Biochemist: The target is an HTH hxlR-type domain-containing protein from Bacillales.

Target sequence: MIELKKADLSCPFTAAQKVLSGKWSFMIIFHLKDGPIRFNELLRKFDGLTHASLTKQLKQLESFQIIHREVYNQVPPKVEYSLTDLGKKLYPMINVLTEWGSEYIENCKIN

Starting minibinder: SNRELVRQMLRDAAEARRRATTRVSRRLVRQVERALDAVERSGYKDEGKLEEAENVLELVLYRLQ

In silico complex, binder last:
């Protein structure tokens, strides 16, 4: 589990890099942008990702207060994930990353 | 496919079983295993039991990490 140390909080870029350092962090945040999603539905957005791997990545983001986990005690139980208010502030960055990705993909086609 | 998904969940459940040391975590592992067995016996067509297995597996994996 990656944790922020006091020294990390003296540099905003270092703090952000550590918060977003999980292998799937950007993709998870991207898929949460439209509101709460059930765990199994979120998993289906990923090709080849295991339940254990996704749970680990989600727990990491939860520990940084980027996402919220809600468990509904019903039969059968339901687990949902959503962005916190702090997590939603990453939308502008996600949008810019998507735009750059589109340009990169187009550049690969020219070669 | 549901078959490949069940195979992967059985591997995750087996790992969780090795790590489960509390009464609650062991009960959750058994619930996952029973739900996956029901999916297999249905020819992988029981979507309700599949969803149950996935949610309960998340509950136990979350507790163990």
């Amino acid at each position: 589990m990656i944790e922020l140390k006091k020294a990390d909080l003296s540099c905003p870029f270092t703090a952000a890099q550590k918060v977003l350092s999980g292998k799937w962090s950007f993709m998870i945040i991207f898929h949460l942008k439209d509101g709460p999603i059930r765990f199994n539905e979120l998993l289906r957005k990923f090709d080849g990702l295991t339940h254990a791997s996704l749970t680990k990545q989600l727990k990491q983001l939860e520990s940084f207060q980027i996402i919220h986990r809600e468990v509904y005690n019903q039969v059968p139980p339901k687990v949902e994930y959503s962005l916190t208010d702090l997590g939603k502030k990453l939308y502008p960055m996600i949008n810019v990353l998507t735009e750059w990705g589109s340009e990169y993909i187009e550049n690969c086609k020219i070669n | 496919s549901n078959r490949e998904l069940v195979r992967q969940m059985l591997r995750d459940a087996a790992e969780a079983r090795r790590r489960a040391t509390t009464r609650v975590s062991r009960r959750l592992v058994r619930q996952v295993e029973r739900a996956l067995d029901a999916v297999e016996r249905s020819g992988y067509k029981d979507e309700g039991k599949l969803e149950e297995a996935e949610n309960v597996l998340e509950l136990v994996l979350y507790r163990l990490q």

Structural biologist: All structures and changes in binding discussed here are computed predictions, not laboratory measurements.

Biochemist: What does Gln8Phe do in the binder's first helix?

Structural biologist: It scores below the starting design. Gln8 rests against the target's Thr50, whereas phenylalanine finds no lasting partner. The binder's Leu5 also leaves target His51, so the ring may be unsettling how this helix sits.

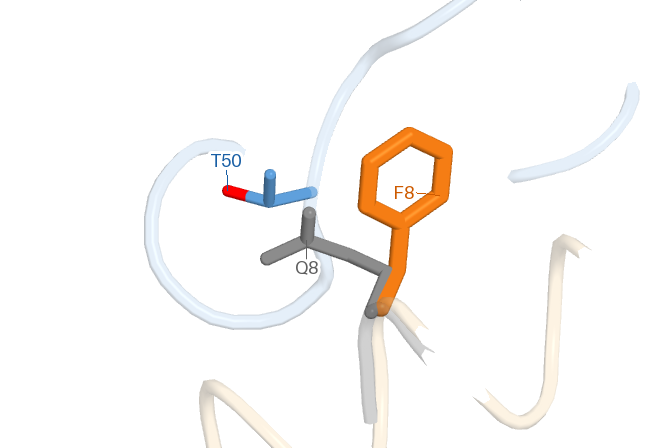
Gln8Phe beside target Thr50, with the old side chain gray, the new one orange and target residues blue. Here and below, any dashes link polar atoms that lie close in one sampled model; a bond that most other predictions lack is treated as absent in the text.

Biochemist: And Glu51Asp+Leu59Met, in the third helix?

Structural biologist: That variant ranks higher and becomes the parent. Asp51 keeps the salt bridge to target Arg38 and adds a hydrogen bond to target Asn40. Met59 covers the same nonpolar target patch as leucine did: Val71, Pro77 and Val79. The shorter acid may be better placed, or the flexible methionine may fit more snugly, but their contributions can't be separated.

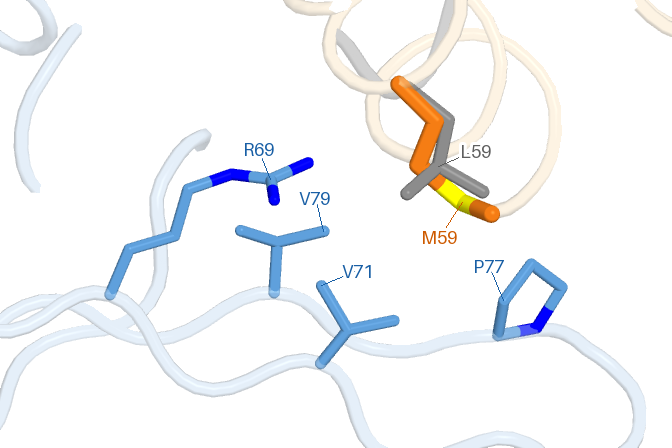
Leu59Met with target Arg69, Val71, Pro77 and Val79.

Biochemist: How does Gln8Thr+Asp12Tyr compare with that parent?

Structural biologist: It scores far below. Asp12 hydrogen-bonds to the target backbone at His51 and Ala52; tyrosine gives that up and leans on target Thr50, which Thr8 no longer holds. Losing the backbone anchor is a plausible cause, though either mutation could contribute.

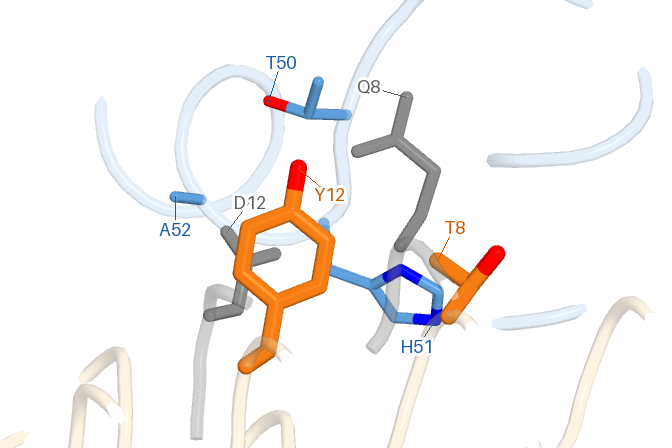
Gln8Thr+Asp12Tyr near target Thr50, His51 and Ala52.

Biochemist: What about Gln31Arg, in the second helix?

Structural biologist: It is predicted to be tolerated, ranking about level with the parent, and isn't carried forward. Gln31 has no steady contact with the target. Arginine reaches target Pro77, but that extra touch apparently adds little.

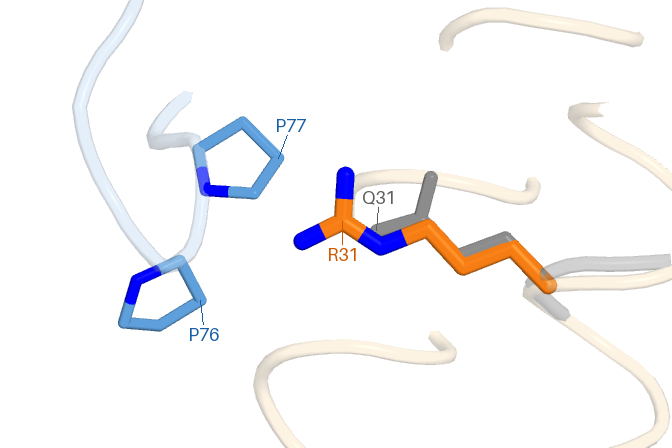
Gln31Arg near target Pro76 and Pro77.

Biochemist: Where does Leu5Gln+Asp51Ile land?

Structural biologist: Far below the parent. Isoleucine can't reproduce Asp51's salt bridge or hydrogen bond, and only grazes target Arg38 and Asn40. Gln5 gives up leucine's packing on target His51 and just brushes target Arg44. The binder's Asp12 loses its backbone bonds too, so the damage may have several sources.

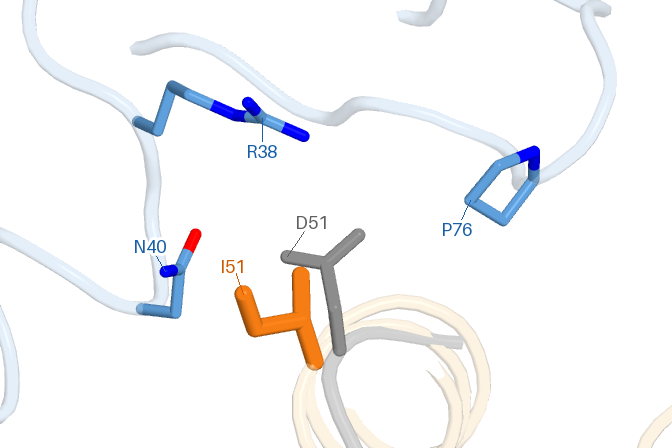
Asp51Ile with target Arg38, Asn40 and Pro76.

Biochemist: What happens with Met59Ala alone?

Structural biologist: It is predicted to be severely damaging. Methionine lies across the target's Val71, Pro77 and Val79, while alanine leaves them and scarcely reaches target Arg69. Since leucine also covers this patch, I infer that it needs a sizeable hydrophobic side chain.

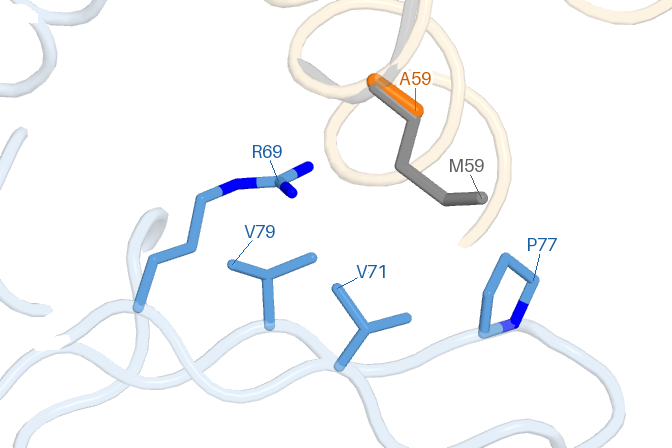
Met59Ala with target Arg69, Val71, Pro77 and Val79.

Biochemist: And Asp51Gln+Glu54His, both in the third helix?

Structural biologist: The pair ranks much lower. Gln51 hydrogen-bonds to target Arg38, and His54 keeps glutamate's hydrogen bond to target His51, but the salt bridges to target Arg38 and Arg44 disappear. Those arginines seem to favor negatively charged partners, although this variant can't show which acid matters more.

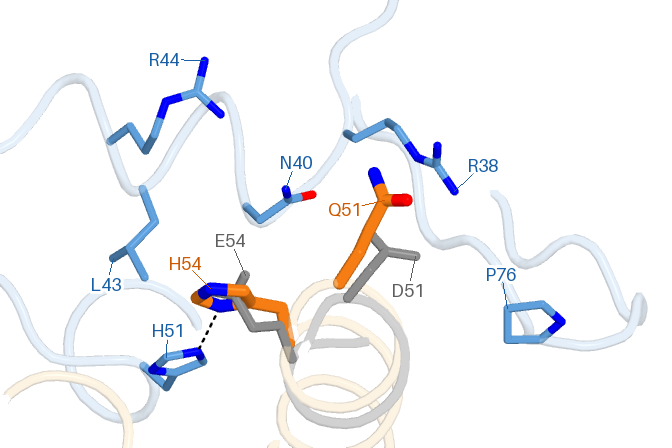
Asp51Gln+Glu54His with target Arg38, Asn40, Arg44 and His51.

Biochemist: How does Tyr62Trp fare, near the end of that helix?

Structural biologist: It scores below the parent. Tyr62 packs against the target's Lys59, Glu62 and Arg69 and hydrogen-bonds to that glutamate. Tryptophan spreads further, onto target Thr55, Leu58 and Tyr81, but loses the bond to the glutamate. The binder's Asp12 also loses part of its hold. Broader packing apparently doesn't make up for these losses.

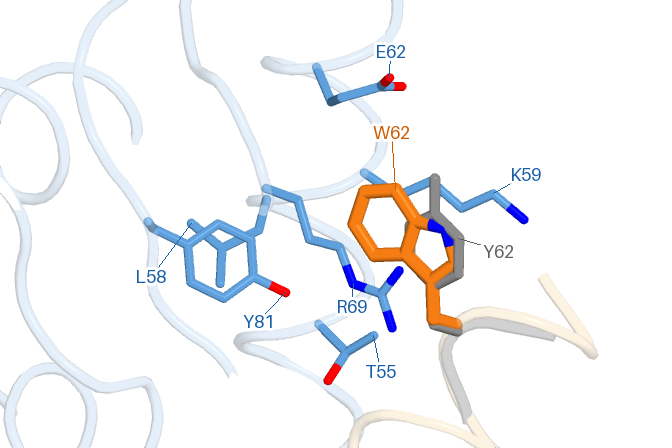
Tyr62Trp among target Thr55, Leu58, Lys59, Glu62, Arg69 and Tyr81.

Biochemist: What is the prediction for Met9Tyr, in the first helix?

Structural biologist: Strongly damaging. Both side chains pack on target His51, but with tyrosine the binder's Asp12 loses its bonds to the target backbone and Leu5 loses contact. New contacts from the third helix don't compensate. Perhaps the rigid ring can't adapt as methionine does and displaces its neighbors.

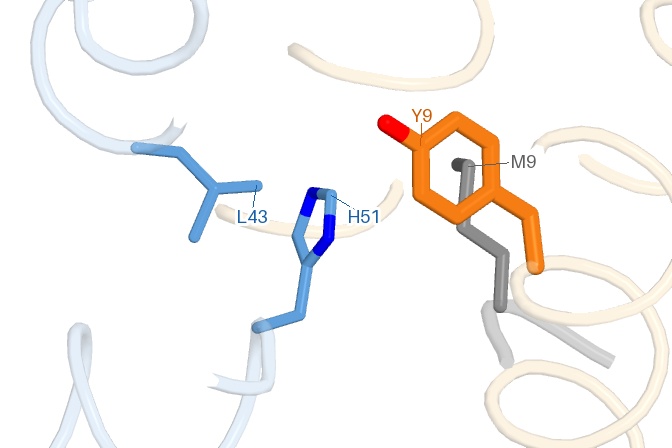
Met9Tyr near target Leu43 and His51.

Biochemist: What about Asp12Tyr+Gln65Glu, which includes the binder's last residue?

Structural biologist: It ranks far lower than the parent. Tyr12 bonds to the target backbone at His51 but not at Ala52. Gln65 hydrogen-bonds to the target's Ala52, Lys56 and Lys59, whereas Glu65 merely rests on target Thr55. Glutamate lacks the amide's hydrogen-bond donor, which may matter beside backbone carbonyls, but the tyrosine could equally be responsible.

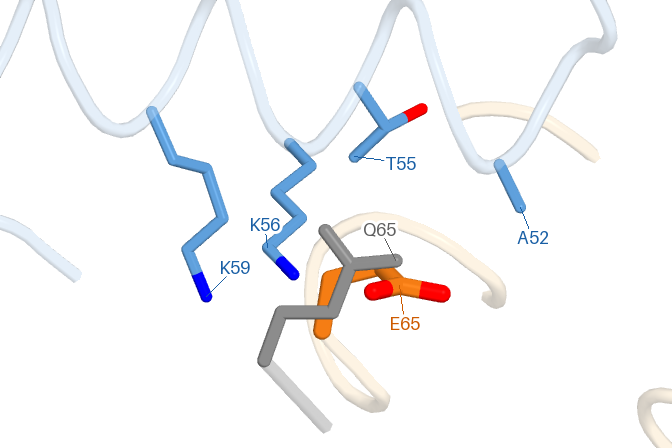
Gln65Glu with target Ala52, Thr55, Lys56 and Lys59.

Biochemist: How does Glu58Asp do, midway along the third helix?

Structural biologist: It scores far below the parent. Aspartate keeps the salt bridge to target Arg69, the hydrogen bond to Tyr81 and the packing on Phe39, and even adds a bond to Thr55. It loses only the packing on target Val79. Glutamate's extra carbon may give better reach and geometry, but the contacts don't fully explain so large a drop.

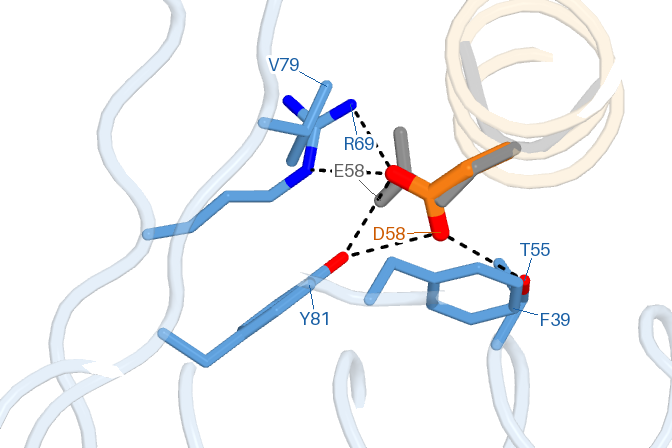
Glu58Asp with target Phe39, Thr55, Arg69, Val79 and Tyr81.

Biochemist: And Met9Leu+Tyr62Ile?

Structural biologist: That ranks much lower, and the binder's placement is too uncertain to read new contacts. Isoleucine has neither the ring nor the hydroxyl that Tyr62 offers around target Glu62, and leucine replaces a methionine lying on target His51. I can't divide the blame from this variant.

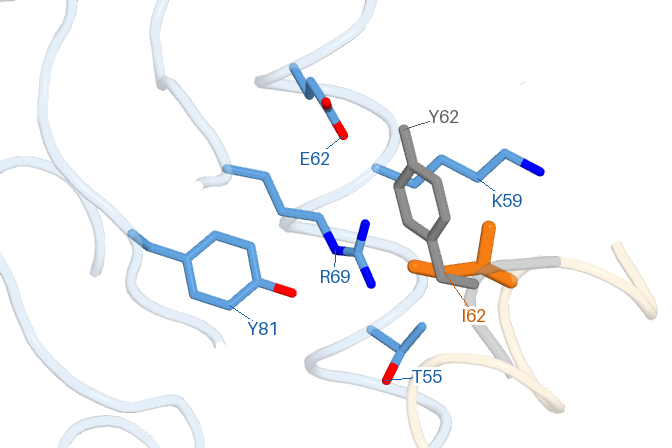
Tyr62Ile with target Thr55, Lys59, Glu62, Arg69 and Tyr81.

Biochemist: What does Tyr62Lys do by itself?

Structural biologist: It is predicted to be highly damaging. Lysine could in principle pair with target Glu62, but it makes no stable contact and the binder docks differently. Repulsion from the target's Lys59 and Arg69 may contribute. Taken with tryptophan and isoleucine, this suggests that the site favors tyrosine's combination of ring and hydroxyl.

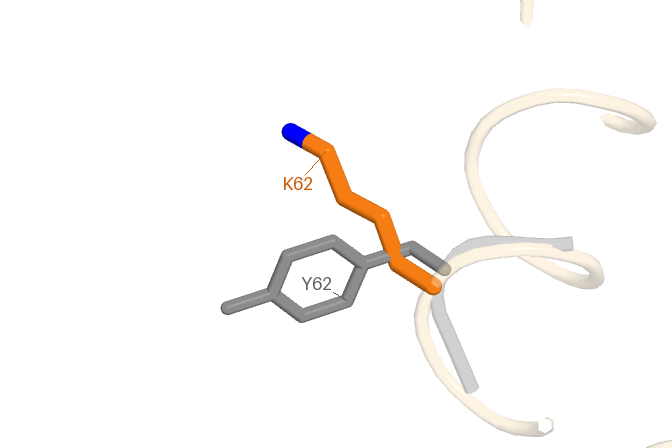
Tyr62Lys, with the old binder laid onto the new pose and no target residue close enough to draw.

Biochemist: How about Asp12Glu, in the first helix?

Structural biologist: It scores above the parent and replaces it. Glutamate retains aspartate's hydrogen bonds to the target backbone at His51 and Ala52. It trades packing on Ala52 for packing on Thr50 and His51, and gains a further bond to that histidine. The longer side chain probably seats the same carboxylate better. The binder's Leu5 loses its contact here too, so that contact looks dispensable.

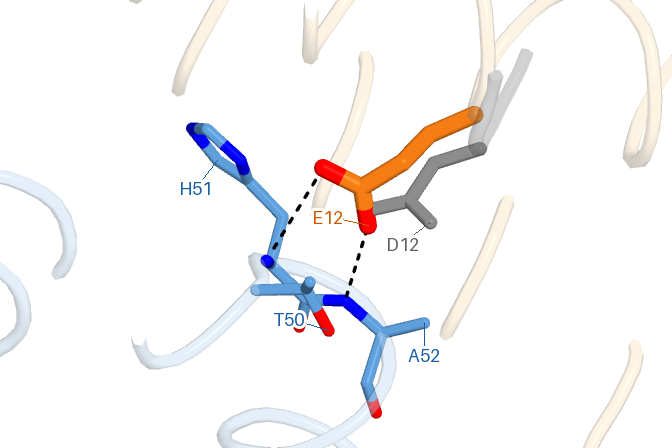
Asp12Glu with target Thr50, His51 and Ala52.

Biochemist: Against this parent, where does Leu57Phe rank?

Structural biologist: Lower. Phenylalanine packs on target His51 as leucine does, but the binder's Glu54 stops packing there, and its Asn55 shifts a backbone-directed hydrogen bond from target Val79 to Pro77. The larger ring may nudge the third helix out of position.

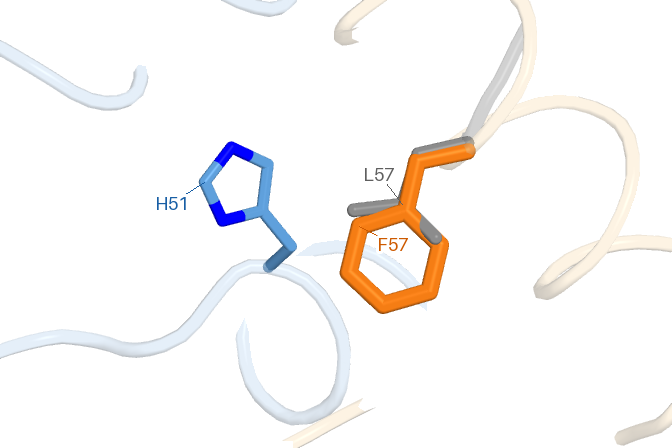
Leu57Phe beside target His51.

Biochemist: And Met9Leu on its own?

Structural biologist: It is predicted to be damaging. Leucine still touches target His51, yet the binder's Asn55, over in the third helix, loses its packing on target Pro77 and Lys78. The link isn't obvious from the contacts. As with tyrosine, methionine's slim, flexible chain may simply fit better.

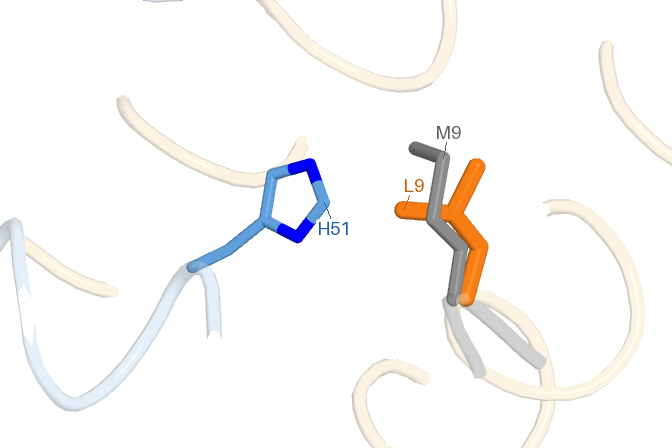
Met9Leu beside target His51.

Biochemist: Which design ranks highest overall?

Structural biologist: The one carrying Asp12Glu+Glu51Asp+Leu59Met. It scores far above the starting design, and its interface is predicted with confidence.

Final sequence: SNRELVRQMLREAAEARRRATTRVSRRLVRQVERALDAVERSGYKDEGKLDEAENVLEMVLYRLQ

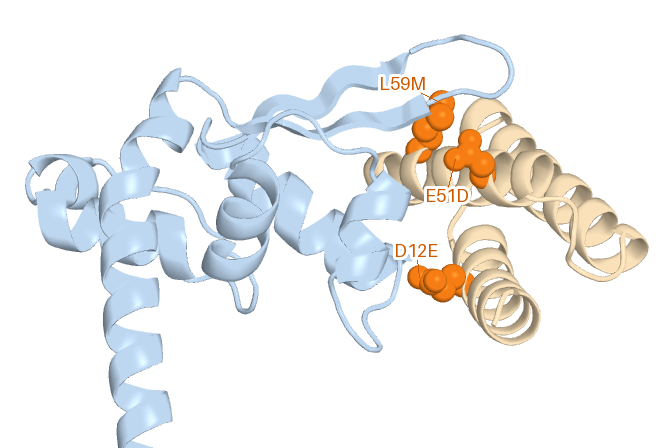
The final complex, with the target pale blue, the binder pale orange and side chains that differ from the start as orange spheres.

Biochemist: So what does this target want from a binder?

Structural biologist: The predictions favor a third helix that carries most of the interface, with acids facing the target's arginines: binder Asp51 at Arg38, Glu54 at Arg44 and Glu58 at Arg69. The evidence for the first two comes only from paired mutations. Length matters as well as charge, since glutamate outranks aspartate at binder position 58, and also at position 12, where the first helix anchors to the target backbone.

Binder position 59 calls for a substantial hydrophobic residue, such as methionine, over target Val71, Pro77 and Val79. Around target His51, the predictions prefer the binder's Met9 and Leu57. Tyr62 is the favored partner for target Glu62, while the binder's Asn55 and Gln65 supply hydrogen bonds to the target backbone.

They argue against neutralizing the acids, shortening binder residues 58 or 59, replacing Met9 or Tyr62, and putting aromatic rings at positions 8 or 57, or probably 12. Touching more of the target is not enough: the designs that rank highest keep their charge pairs, hydrogen bonds and hydrophobic packing together.